Mutations in a minibinder against a Thermoprotei hydrogenase maturation protease

The site on this hydrogenase maturation protease from Thermoprotei posed a mixed chemical problem. Its helices presented nonpolar side chains among lysines and arginine, while a neighboring strand offered backbone groups for hydrogen bonding. A binder had to cover the greasy surface without leaving polar groups buried and unpaired.

Target sequence: MYEKINREDELVEILEKFIIPKKTAIIGLGNELRCDDAFGVLVTNALQKILPPHIGNCVKIVTASTNPEAFLDVFDSYENIIVLDTLAPSLNNKGLMATELDPEFMEEYRLTTHSVSLGKLISGKKTLLIGIYASCLDYEIKISLQTAKAMSMVIRSVYKSLLSRCNLIE

Starting binder, 83 residues: QDLDELILELVARLVELVEELPEEDDDDPDVIDLDDQDYRDRLTDKASRYVEEITDDPDDPEVAERLLEAALAIFTAFFKPNQ

Predicted complex (target, then binder):
């Protein structure tokens, strides 16, 4: 299901329904040297540092950058996969979106530079893509203000959802 | 007083600080230069002052320490120079 995200509470609702304690991994994809393609990398880096320790034990968070195959053990160990990634600019699609990925629909996801190998890694898994349509993909260490705002929304939404789903785990 | 709520406010405030802090050069205001050390230093100074502002209870240093750690972690994630 393809959903444009306009508000934090919309993303929190999606995440709360998708996250299963101790069975969910969050994977940051992208190239931090390529403007808005840094989105997934920067979000998972921030989450790894700010989440309380007991919440960190509830979910696995990795920054896979451009090499998700290096984390095959994570994909093998977790039933629910959340992928954070950047989508190529689209004529009619902008901003933040969320969709469950079906291997049969990976063709629509292939617009990212790293989706080809991802199809094998997510085979047999429930996978949620949280994506930002890029405003900039230049090879520069920059991000657009629009992407920075989306990063803040995603960080807050994930933090809140994990508090809701994981608070009873020590 | 709720540390999780303060961290969530800090995350939102950091983006607002980016919007409020003009870059010294006449760059595109819709793009943030993550490799500009002077910009990073000024933003870090503003974030540190904001942390001091919201942690006005001098008898709870744990909250202030945790918020400062979170601010530095978020800036490191956004502005981490390559090793």

All structures and outcomes here were computed, not measured in an assay. In the starting model, binder helix 1 lay along target residues L145 to L163, helix 3 covered target L42 to I50, and a short strand with its flanking loops paired with the target backbone from I141 to L145. Each trial mutated the incumbent, the best design so far, and was compared with it. Mutations always refer to the binder.

Trial 1 made A73G in helix 3, where the alanine rested against target K49. Predicted binding was stronger, and the variant became the incumbent. The glycine only grazed K49, so no added contact explained the gain, although removing the methyl group may have eased the fit of the helix.

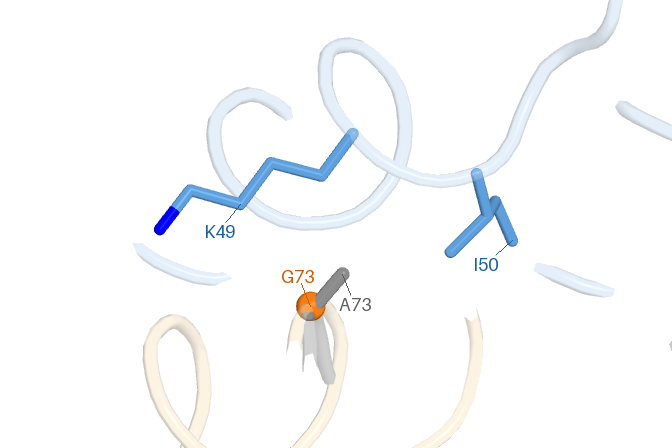
A73G beside target K49 and I50, with the old side chain in gray, the new residue in orange and target residues in blue. The close-ups each come from a single predicted structure, whose polar contacts are dashed; a bond that most other predictions lack is treated as absent in the text.

Trial 2 made A12D in helix 1, at an alanine that touched target R156. Predicted binding was essentially unchanged, and the mutation was not kept. The aspartate lay against R156 without forming a salt bridge, and binder I7 gained contact with target I50. Merely placing an opposite charge nearby was apparently not enough.

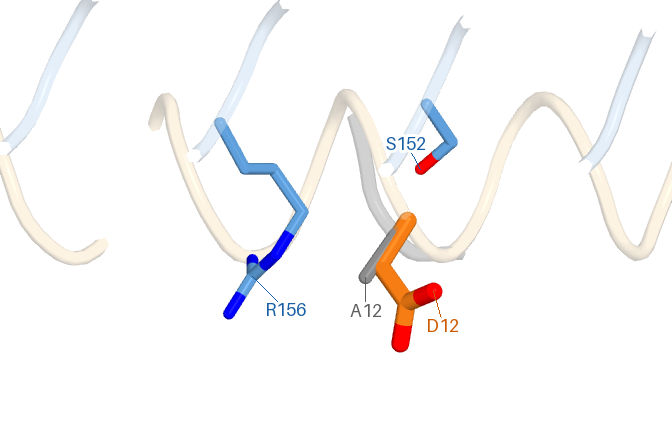
A12D near target S152 and R156.

Trial 3 combined A12E + E19I + A77V. Binder A12 touched target R156, E19 contacted target L145 and formed a salt bridge with K149, and A77 in helix 3 sat against target N45 and A46. The modelled interface improved, and all three mutations were carried forward.

Binder E12, a methylene longer than aspartate, made a salt bridge with target R156. Binder I19 gave up its predecessor's ion pair but covered target L145, A148 and K149, while V77 extended its reach to target L42. Better charge pairing and wider nonpolar contact were both plausible contributors, but no single mutation could be credited.

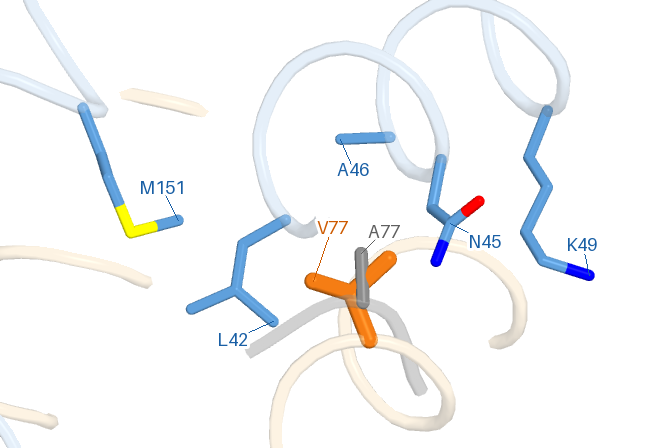
A77V among target L42, N45, A46, K49 and M151.

Trial 4 combined V15H + I19M + I32Y. In helix 1, V15 touched target A148 and S152, and I19 touched target L145, A148 and K149. The binder's strand residue I32 lay against target I143 and L145, sharing a backbone hydrogen bond with I143. Predicted affinity fell sharply, and the incumbent stayed.

The binder shifted position. Its H15 hydrogen-bonded to target S152 and touched R156, M19 retained only target K149, and Y32 lost the backbone pairing and merely brushed target K142. The larger rings may not have fitted the original arrangement, though the three effects could not be separated.

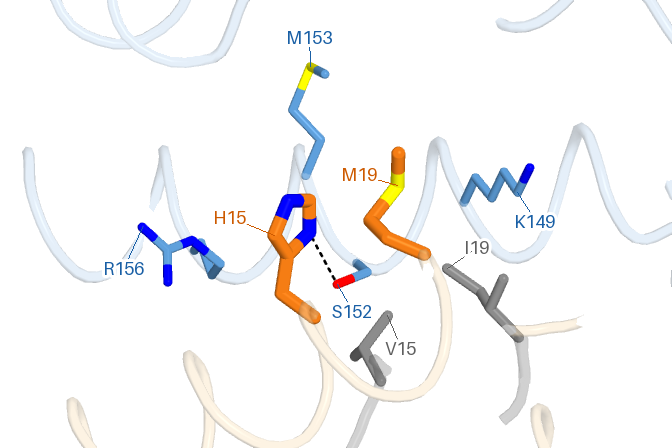
V15H and I19M near target K149, S152, M153 and R156, with the old binder overlaid on the new pose.

Trial 5 combined I19M + V31P + D33V. Binder I19 covered target L145, A148 and K149; on the strand, V31 touched target C136 and K142, and D33 also touched K142. Predicted binding was much weaker, and the set was discarded. Contacts with target A148 and C136 disappeared, as did the backbone hydrogen bond from binder D30 to target L145 and the salt bridge from binder K80 to target E32. Proline may have distorted the start of the strand, but it was not tested alone.

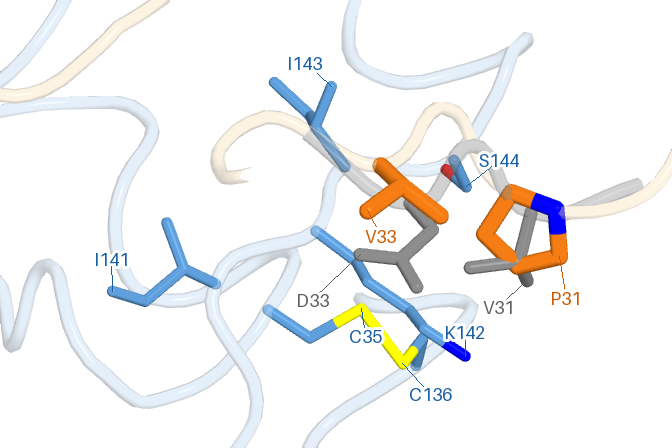
V31P and D33V beside target C136 and I141 to S144.

Trial 6 made I32M alone, replacing the isoleucine that paired with target I143 and leaned on L145. The mutation was predicted to destabilize the complex and was not retained. Methionine held no stable target contact, and the binder moved. Hydrophobicity alone seemed insufficient here; isoleucine's β-branched shape probably suited both the strand conformation and the local packing.

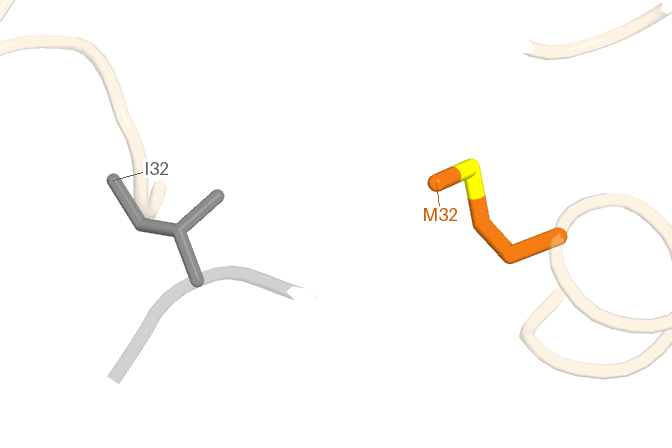
I32M with the old binder overlaid on the new pose and no target residue near enough to draw.

Trial 7 made A70K in helix 3, where alanine scarcely reached target I50. Predicted affinity rose, and this variant became the incumbent. The lysine lay against I50 and hydrogen-bonded to its backbone, while binder R66 lost its own bond to that backbone. Elsewhere, binder D4 gained a hydrogen bond to target H54, and packing against target C136 and I141 lessened. Lysine probably suited the position because its long aliphatic stem could cover a nonpolar residue while its amine reached a carbonyl.

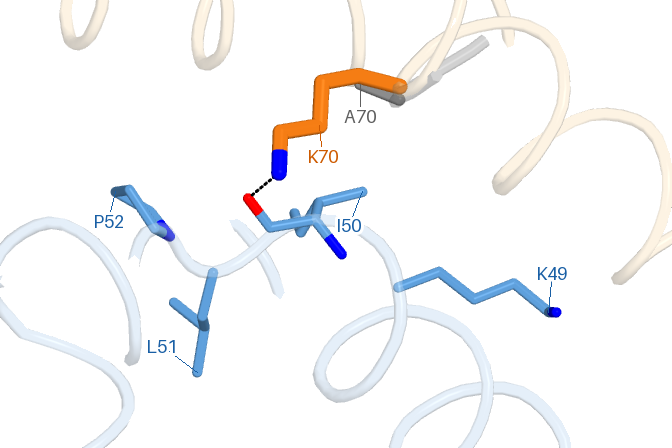
A70K beside target K49, I50, L51 and P52.

Trial 8 made D33N, at a strand aspartate lying against target K142. Predicted binding was reduced, so the aspartate stayed. Asparagine made only glancing contact with target I141 and K142, and the bond between binder D4 and target H54 was lost. Because the two side chains are nearly the same size, lost attraction to the positive lysine was a likely cause, although the aspartate had shown no salt bridge.

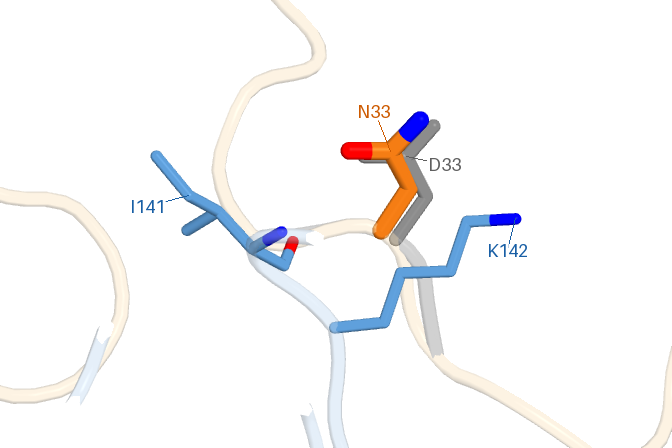
D33N beside target I141 and K142.

Trial 9 combined V11R + I32Y + G73Y. Binder V11 in helix 1 nestled against target I155 and R156, I32 paired with target I143 and touched L145, and G73 skimmed target K49. The modelled interface deteriorated severely, and none was kept. The binder could not be placed reliably, leaving no new contacts to interpret. Crowding by three larger side chains, or an arginine brought near nonpolar residues and target R156, could have been responsible.

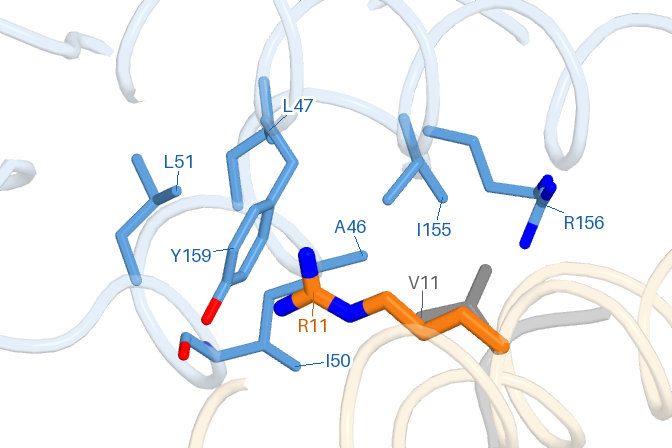
V11R overlaid on the earlier design's pose, near target residues including I50, I155, R156 and Y159.

Trial 10 made D35A in the loop after the binder strand, where aspartate lightly touched target I141. Predicted binding was weaker, and the incumbent stood. Alanine made fuller contact with I141, but binder D4, V77 and K80 lost their respective interactions with target H54, K49 and E32. The local contacts did not explain the result; the aspartate may have supported the loop's shape or complemented the target's positive charges.

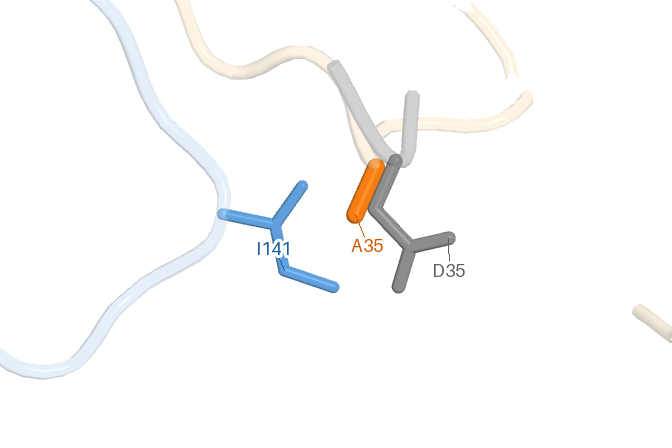
D35A next to target I141.

Trial 11 made I32W, at the strand position that contacted target I143 and L145. Predicted affinity fell steeply, and isoleucine was retained. Tryptophan found no lasting partner, the binder shifted, and backbone hydrogen bonds to both target I143 and L145 were lost. The indole ring was probably unable to fit while the strands stayed paired.

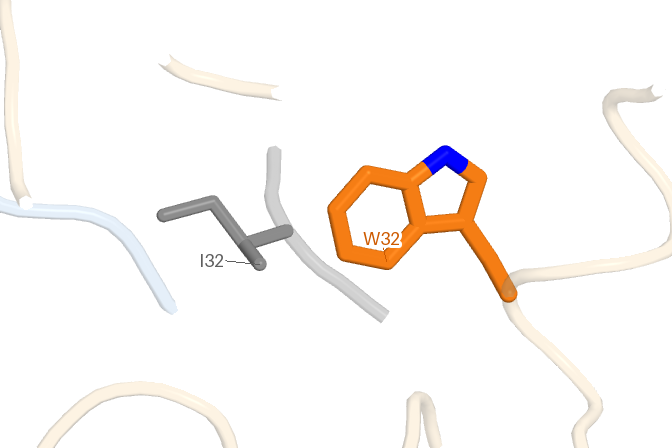
I32W with the old binder superimposed on the new pose and no target residue within drawing range.

Trial 12 made D4L near the start of helix 1. The aspartate hydrogen-bonded to target H54 and Y159 and lay against Y159 and L163. The mutation was predicted to destabilize the complex greatly and was dropped. No dependable binding arrangement emerged. Leucine cannot make side-chain hydrogen bonds, which suggested that polar interactions helped locate this end of the helix despite its nonpolar neighbors.

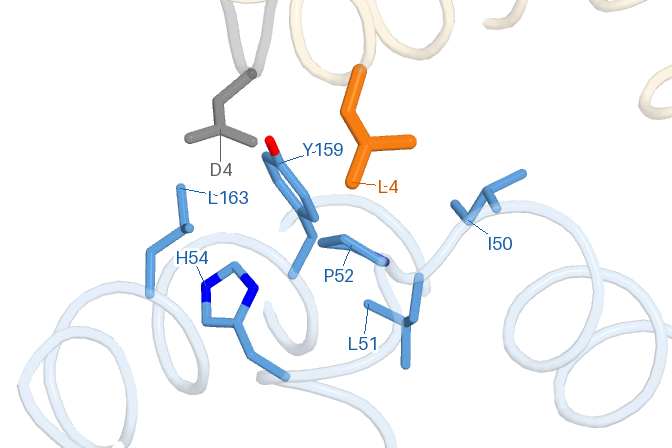
D4L near target residues including H54, Y159 and L163.

Trial 13 made I74T in helix 3, where isoleucine packed against target I50. Predicted binding was greatly reduced, and the incumbent remained. Threonine hardly reached I50, binder K70 also lost its packing there, and the salt bridge from binder K80 to target E32 disappeared. Although binder V11 gained contact with I50, the smaller, more polar threonine probably left this hydrophobic patch poorly covered.

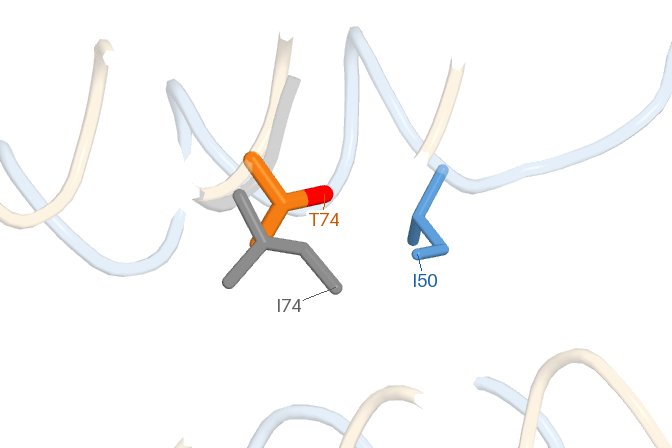
I74T next to target I50.

Trial 14 made I32S, replacing the side chain that rested on target I143 and L145. Predicted binding was far weaker, and the mutation was discarded. Serine kept neither the packing nor the backbone bond to I143. Since small, flexible and bulky replacements had all lost these contacts, the strand pairing appeared to depend on a closely fitting side chain.

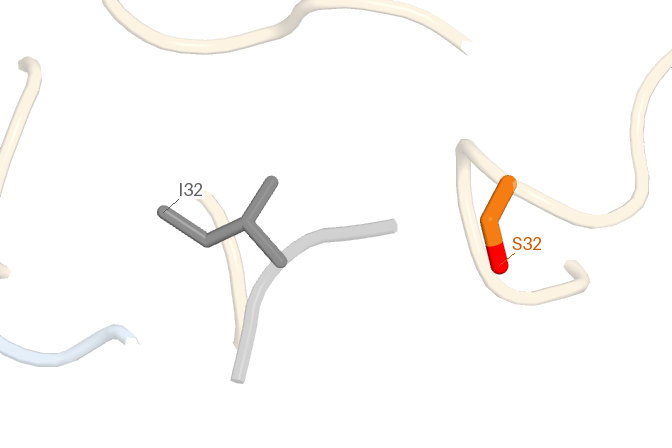
I32S with the old binder laid over the new pose and no target residue close enough to show.

Trial 15 made K70P, at the lysine that covered target I50 and bonded to its backbone. The modelled interface deteriorated markedly, so lysine stayed. Proline still touched I50 but made no hydrogen bond, and binder D4, V77 and K80 lost interactions with target H54, A46 and E32, respectively. Besides lacking the amine, proline probably disturbed helix 3.

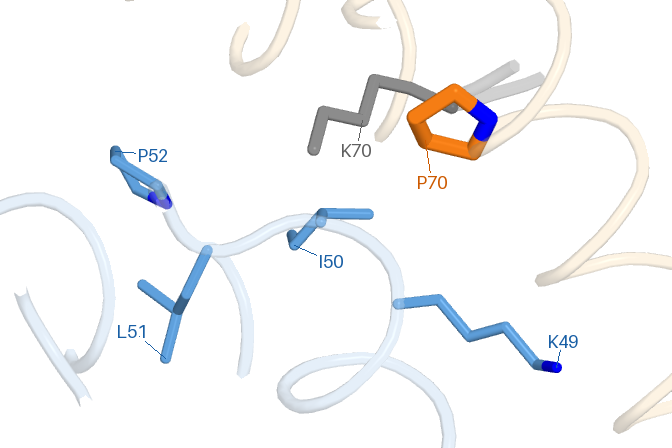
K70P beside target K49, I50, L51 and P52.

The best design overall came from trial 7 and carried A12E + E19I + A70K + A73G + A77V. Its predicted binding was far stronger than that of the starting design, and its interface was modelled with confidence.

Final sequence: QDLDELILELVERLVELVIELPEEDDDDPDVIDLDDQDYRDRLTDKASRYVEEITDDPDDPEVAERLLEKALGIFTVFFKPNQ

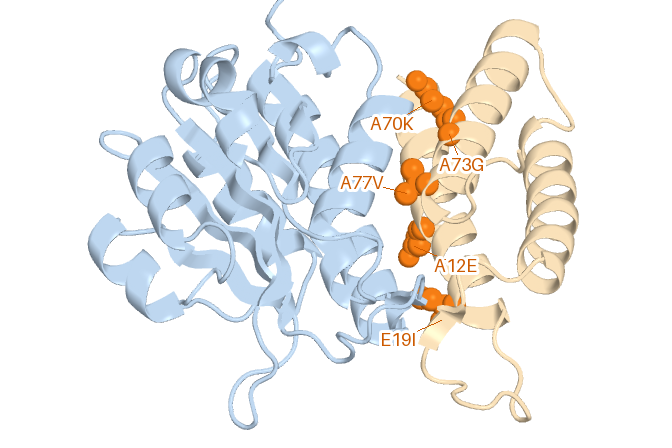
The whole final complex, with the target in pale blue, the binder in pale orange and side chains that differ from the start as orange spheres.

Taken together, the predictions favored a paired strand and two closely fitted helices. Binder D30, I32 and L34 supplied backbone bonds to target L145, I143 and I141. Isoleucine was preferred at binder position 32 over every replacement tried, and aspartate at 33 and 35 over the neutral alternatives tested. On helix 1, the predictions favored a hydrogen-bonding aspartate at position 4 facing target H54 and Y159. The best design followed it with aliphatic residues at 7, 8, 11, 15 and 19 and a glutamate at 12 reaching target R156, although the gains at 12, 19 and 77 were seen only together.

On helix 3, the favored pattern was lysine at 70 and isoleucine at 74 against target I50, glycine at 73, and nonpolar V77 and F78 against target L42 and M151. The predictions argued against proline at 70, a small polar residue at 74, leucine at 4, and combinations that put bulky side chains into closely packed positions or disturbed the strand pairing.